# Minibinder variants against a Dyella SH3 domain-containing protein

An arginine on a β-strand of the target, an SH3 domain-containing protein from Dyella, offers a binder three things at once: backbone to pair with, a long side chain to lie against and a positive charge. Hydrophobic and aromatic residues surround it, and a glycine-containing, acidic loop completes the site.

Target sequence: MFKRLIAIVMFCVLPYLSAQASEESSVAQREDAPVLRAVLQSQCQSNNGYVILSSKAVAPGAAADIGGADESGAFDDLKRRNMSAVSLPGGLSCRGVQLREDKEIQAFSEPLHEVAGKISLGEGWKKMHESLPGATGWMSVSLPGYAPSRDVAVVYVVLHCGSLCGQGAYVYLHRINGQWKALVRFPVWVT

Starting binder: MKIELQNLPDGSSKWVDVKIVDGVAEIYYEGKKYTVPVDKNGKRSMKIAADFNLRVAAEEEKQ

Predicted complex (target, then binder):
Amino acid sequence: MFKRLIAIVMFCVLPYLSAQASEESSVAQREDAPVLRAVLQSQCQSNNGYVILSSKAVAPGAAADIGGADESGAFDDLKRRNMSAVSLPGGLSCRGVQLREDKEIQAFSEPLHEVAGKISLGEGWKKMHESLPGATGWMSVSLPGYAPSRDVAVVYVVLHCGSLCGQGAYVYLHRINGQWKALVRFPVWVT
Amino acid sequence: MKIELQNLPDGSSKWVDVKIVDGVAEIYYEGKKYTVPVDKNGKRSMKIAADFNLRVAAEEEKQ
């Protein structure tokens, strides 16, 4: 009888552990949009046109590796969450930001990447301005990485604004009074 | 190095310089020097900057 009770408890624990892991993933997904909206707030309030936001999350490359500069654990979580191709949550568009399919953005940028010094200088940007009046550039963001406390987040942000205009940065956020607030922008590269 | 503090209590943003001296980050803000412990390699600058921004906000709320 005691051995059967142990087996029943172990059997119930397995569904509980699976449900708890799924619930934690769902909580992280629910926080992604609020965090990213907080990152995008300044761009949403811009009066100088809009940026195109790629629907595909961007992962930091080797040039953006901050290594042990982050003790919160949020950067490690950011790397883990962005290891594969993932889509951003919906609901990120605003007056200064238009969410678009990544393939639309790649259609404008491919000539820029293929022939860096000759044909692509300015041609990809000219095509974008012709097709999307008022667009000032395009950007990509990562899915947020979270500290274990779930009150610190980090986002990797890439902005492209011209042939010789690009930057990458990390934005750190804290949850303060139930609201995500961007506190620090740490530049890691510029062109 | 420079970092940008965002959403200060007055809603503004500000660039600040961070120096690492003998395992301590020195941050100059509004004519005052603030010091925060760091690891020996200075690799904690982003956390230090976020903690500094929160510290400044807390001090301004007291006034």

The binder has 63 residues, so every higher residue number below belongs to the target. In the starting design, the binder's first strand and the loop after it pair with target R185 and L183, while its helix rests on the neighbouring nonpolar side chains. All structures and outcomes here are computed rather than measured, with each mutation judged by how a structure prediction model rates the interface. Each variant is made from the best design so far, called the incumbent, and compared with it.

## 1. N7A and N53V

Together, N7A and N53V give a poorer predicted binder. Binder N7, in a loop, lies against target K181 and hydrogen-bonds to it and to the backbone of A182. Binder N53, on the helix, hydrogen-bonds to the backbone of target L183. Alanine and valine side chains cannot form hydrogen bonds, which may explain the loss, but the variant has no reliable pose and the two effects cannot be separated.

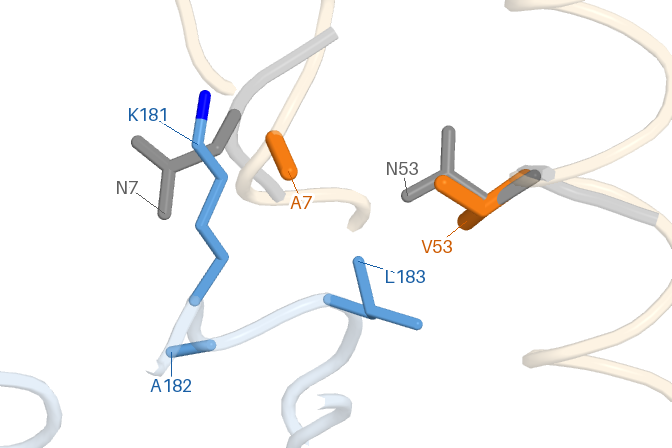
N7A and N53V near target K181, A182 and L183, with old side chains in gray, new ones in orange and target residues in blue. In every panel, a dashed line is a polar contact in that particular model; the text counts only contacts that most of the models share.

## 2. E4M

E4M leaves predicted binding about the same, and the starting design remains the incumbent. Methionine gives up the salt bridge from the binder's first strand to target R185 but keeps the backbone hydrogen bond and the packing. Binder N7 also loses contact with target K181, and binder W15 with R185. The charge pair therefore seems dispensable.

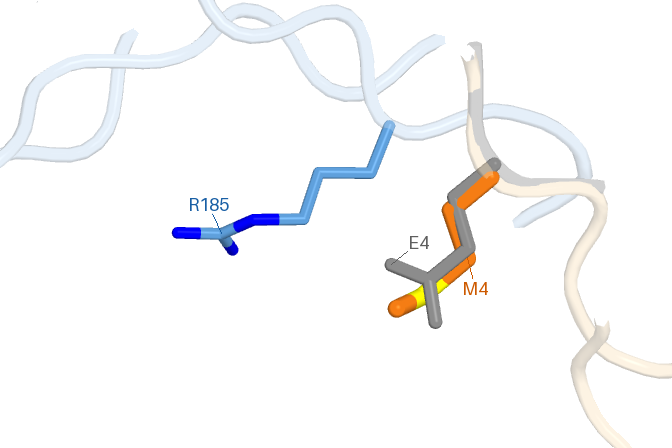
E4M beside target R185.

## 3. Q6L

Q6L is expected to enhance affinity greatly, and this variant becomes the incumbent. Glutamine in this binder loop makes a backbone hydrogen bond with target L183 and touches L183 and R185. Leucine retains all of that and also reaches A182 and V184, although binder W15 comes away from R185. A branched, nonpolar side chain probably covers this largely hydrophobic stretch better than an amide, which is costly to remove from water.

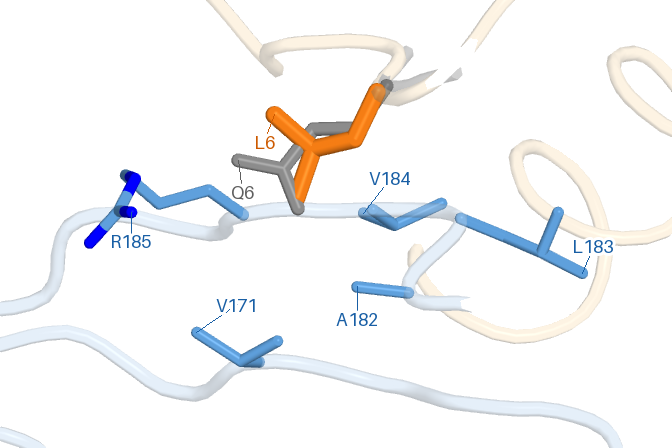
Q6L with target V171 and A182 through R185.

## 4. L6A

With L6A, the design is far less likely to bind, by the model. Binder L6 spans target A182 through R185, whereas the alanine variant cannot be placed with confidence. A methyl group is presumably too small to cover that surface, and L6 stays.

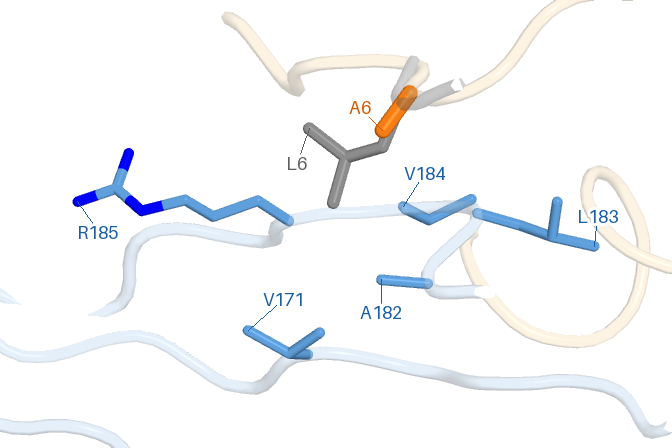
L6A with target V171 and A182 through R185.

## 5. L6M and N7W

Predicted binding is much weaker with L6M and N7W, and neither is kept. No dependable pose emerges. Methionine is nonpolar but more flexible than leucine, and tryptophan puts a bulky ring where binder N7 meets target K181 and A182. Either could disturb the loop's fit.

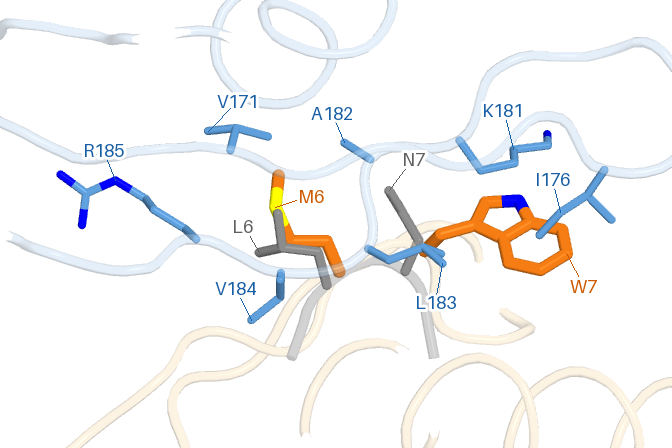
L6M and N7W near target I176 and K181 through R185.

## 6. K2I

K2I yields a better predicted binder and is carried forward. Lysine at this position on the binder's first strand only grazes target P187, and isoleucine only grazes F186 and P187, so the contacts do not explain the gain. One possibility is that isoleucine, which favors β-structure, steadies the strand.

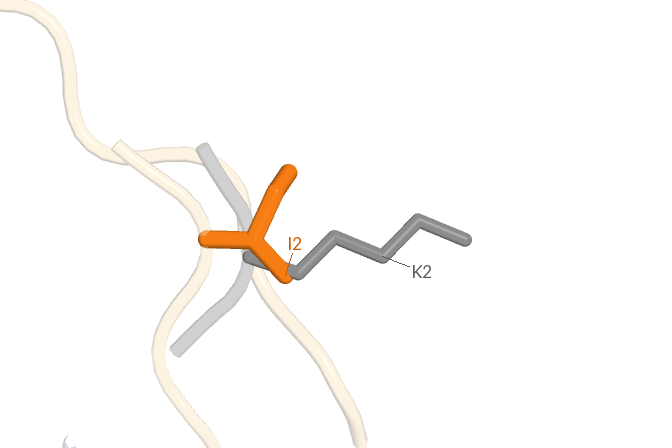
K2I, with no target residue close enough to be drawn.

## 7. K43F and S45H

The loop mutations K43F and S45H are expected to reduce affinity sharply, so the incumbent stands. Binder K43 only brushes target A69 and E71, while phenylalanine settles against I66, D70 and F75. Binder N41 gains a hydrogen bond to the backbone of target A69, and position 45 has no consistent contact before or after. These added contacts do not account for the result, a reminder that more contact need not mean a better interface.

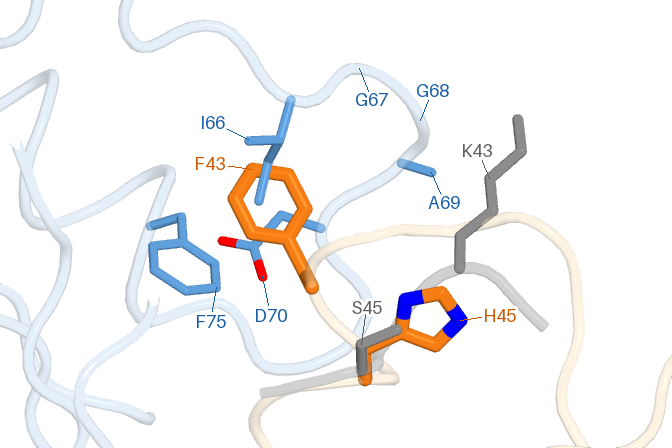
K43F and S45H near target I66 through D70 and F75, with the old binder laid onto the new pose.

## 8. I3W and L5W

I3W with L5W makes a far poorer predicted binder, and both are dropped. In the incumbent's first strand, I3 sits against target V184 and F186, while L5 hardly reaches L183. Two large rings may hinder strand pairing, though the variant's placement is too uncertain to show it.

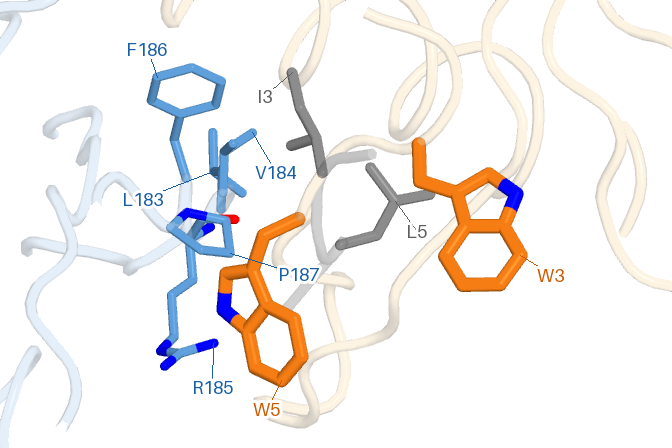
I3W and L5W near target L183 through P187, with the variant laid onto the earlier design's pose.

## 9. E4F and R44N

The model finds binding much less likely with E4F and R44N, and the incumbent is unchanged. Binder E4 holds target R185 through both backbone and charge, and binder R44 leans on target E71. Both mutations remove a charge that complements the target, but without a trustworthy pose the cause remains open. The neutral result for E4M suggests that the lost R185 salt bridge is not the whole explanation.

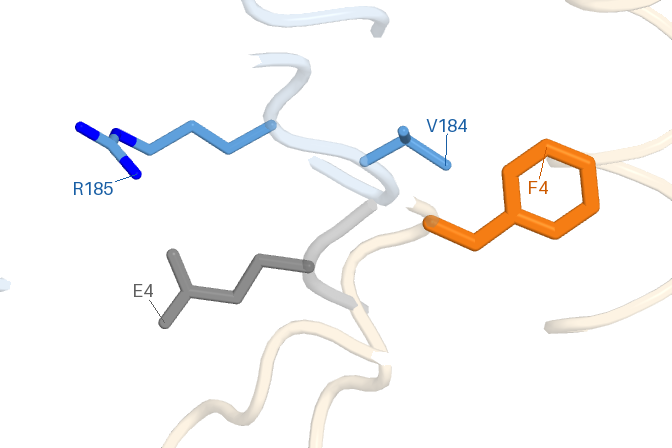
E4F near target V184 and R185, with the variant laid onto the earlier design's pose.

## 10. L6E

L6E weakens predicted binding greatly and is discarded. The model no longer settles on a pose. Glutamate might seem a natural partner for target R185, but binder L6 also covers A182, L183 and V184, and burying a charge there probably costs more than a salt bridge could repay.

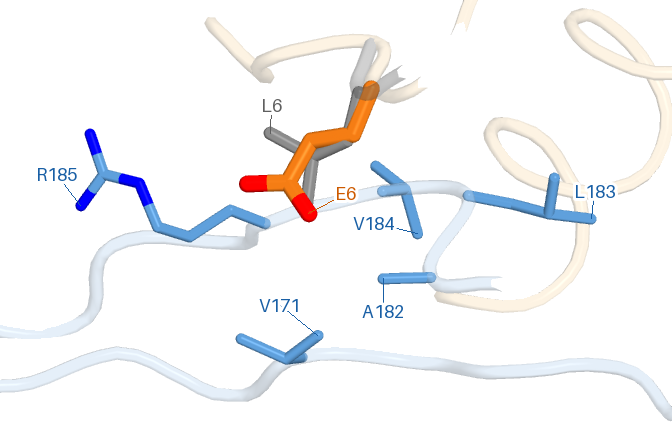
L6E with target V171 and A182 through R185.

## 11. L54Y

The helix mutation L54Y produces a much poorer predicted binder, so leucine stays. Binder L54 rests on target L183. Tyrosine keeps that contact and extends to H174 and I176, but binder A50 loses its own contact with L183. The larger ring may shift the helix out of a closer fit.

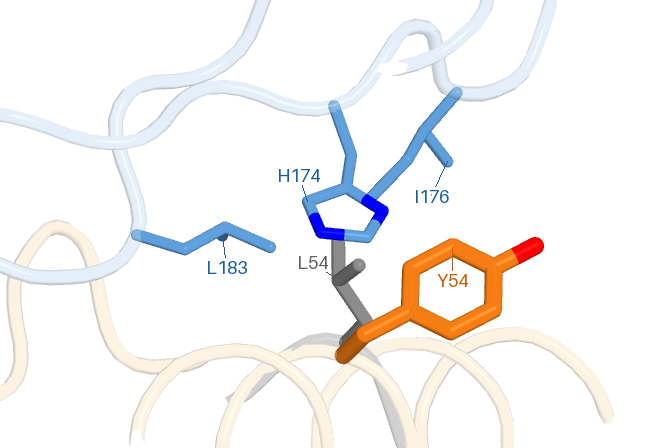
L54Y near target H174, I176 and L183, with the old binder laid onto the new pose.

## 12. D39N and R44Y

D39N and R44Y together make predicted binding far stronger, and both enter the incumbent. Binder D39 has no lasting target contact, whereas N39 hydrogen-bonds to target E71 and the backbone of G68. Binder R44 lies against E71, while Y44 only skims A69 and F186. Nearby, binder N41 gains packing and a hydrogen bond with target G68, and binder S45 meets A69.

Removing a negative charge may let this binder loop approach the acidic target loop, since D39 is close to E71 in the starting design. Neither mutation is tested alone, however, so the credit belongs to the pair.

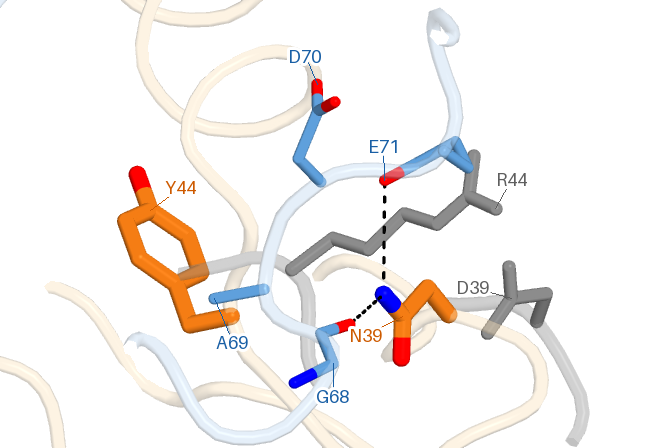
D39N and R44Y near target G68 through E71, with the old binder laid onto the new pose.

## 13. M46R

M46R is expected to reduce affinity by a large margin and is not kept. On the binder's helix, M46 nestles among target D70, V154, Y170, Y172 and F186. Arginine keeps the backbone hydrogen bond with target A69 and adds a bond to Y172, but trades D70, V154 and Y170 for I66, G68 and A69. Binder N39 and N41 lose their bonds to target G68, although other contacts form elsewhere. This mostly nonpolar pocket probably accommodates a charge poorly.

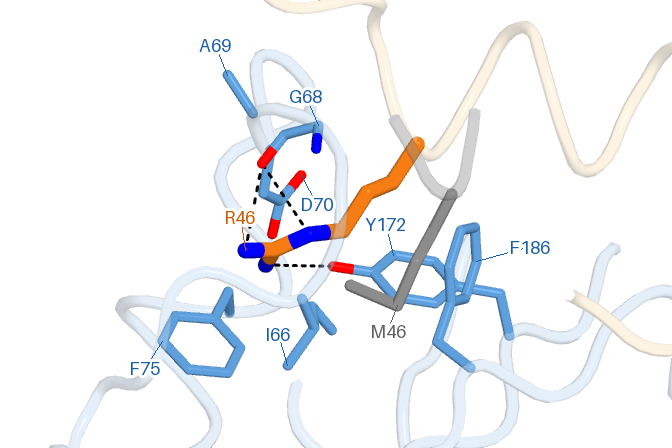
M46R among target I66, G68, A69, D70, F75, Y172 and F186.

## 14. I2M

I2M makes no appreciable difference to predicted binding, and I2 is retained. Both side chains make only glancing contact with target P187, consistent with a position at the rim of the interface.

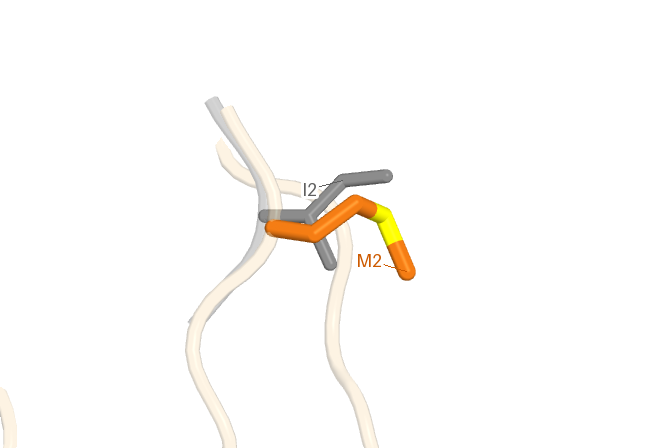
I2M, with no target residue near enough to be shown.

## 15. I3F and E4H

A design carrying I3F and E4H is less likely to bind, by the model, and the incumbent holds. Binder F3 touches target F186 as isoleucine does. Binder H4 keeps the backbone pairing with target R185 and replaces the salt bridge with a hydrogen bond and packing. Farther away, binder K43 loses target G67 and binder M46 loses Y170, so the two rings may slightly alter how the binder sits.

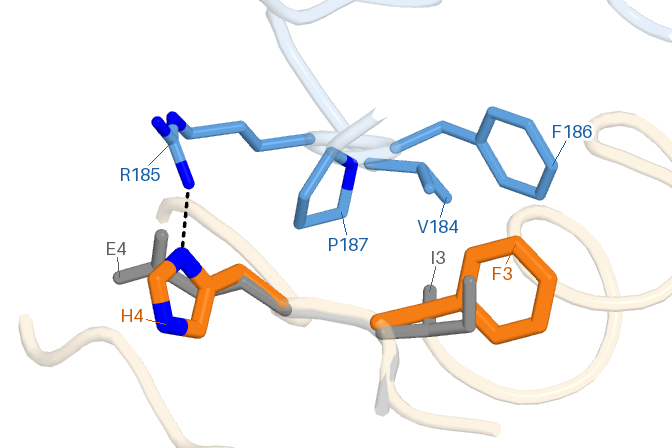
I3F and E4H along target V184 through P187.

## 16. W15F

Expected affinity is essentially unchanged by W15F, which is not adopted. Tryptophan on the binder's second strand lies against target P187, while phenylalanine makes no persistent contact. That interaction appears to contribute little.

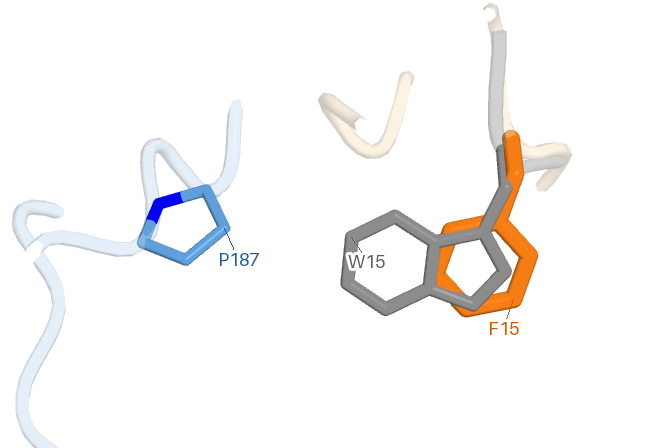
W15F beside target P187.

## The resulting design

The best design overall is variant 12, which carries K2I, Q6L, D39N and R44Y. It is a far better predicted binder than the start, and its interface is modelled with confidence.

Final binder: MIIELLNLPDGSSKWVDVKIVDGVAEIYYEGKKYTVPVNKNGKYSMKIAADFNLRVAAEEEKQ

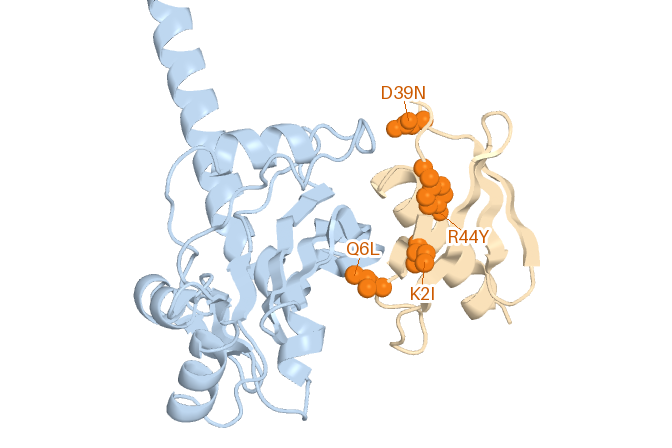
The whole final complex, with the target in pale blue, the binder in pale orange and side chains that differ from the start as orange spheres.

## What this target wants

The predictions favor a binder that pairs its backbone with target R185 and L183 through positions 4 and 6 and covers the adjoining surface with nonpolar side chains of moderate size. Leucine at binder position 6 has the clearest support, far outperforming glutamine, alanine and glutamate. On the helix, methionine suits position 46 and leucine position 54. Binder N7 and N53 hydrogen-bond to the target backbone and I3 meets target F186, though these three are changed only in double mutants.

Facing the target's acidic loop, the model prefers the neutral pair N39 and Y44. Binder position 2 does equally well with isoleucine or methionine, position 4 tolerates methionine, and position 15 tolerates phenylalanine. The predictions argue against a small or polar residue at 6, arginine at 46 and tyrosine at 54, and, on the evidence of paired mutations only, against adding bulky rings along the first strand or at positions 7, 43 and 45.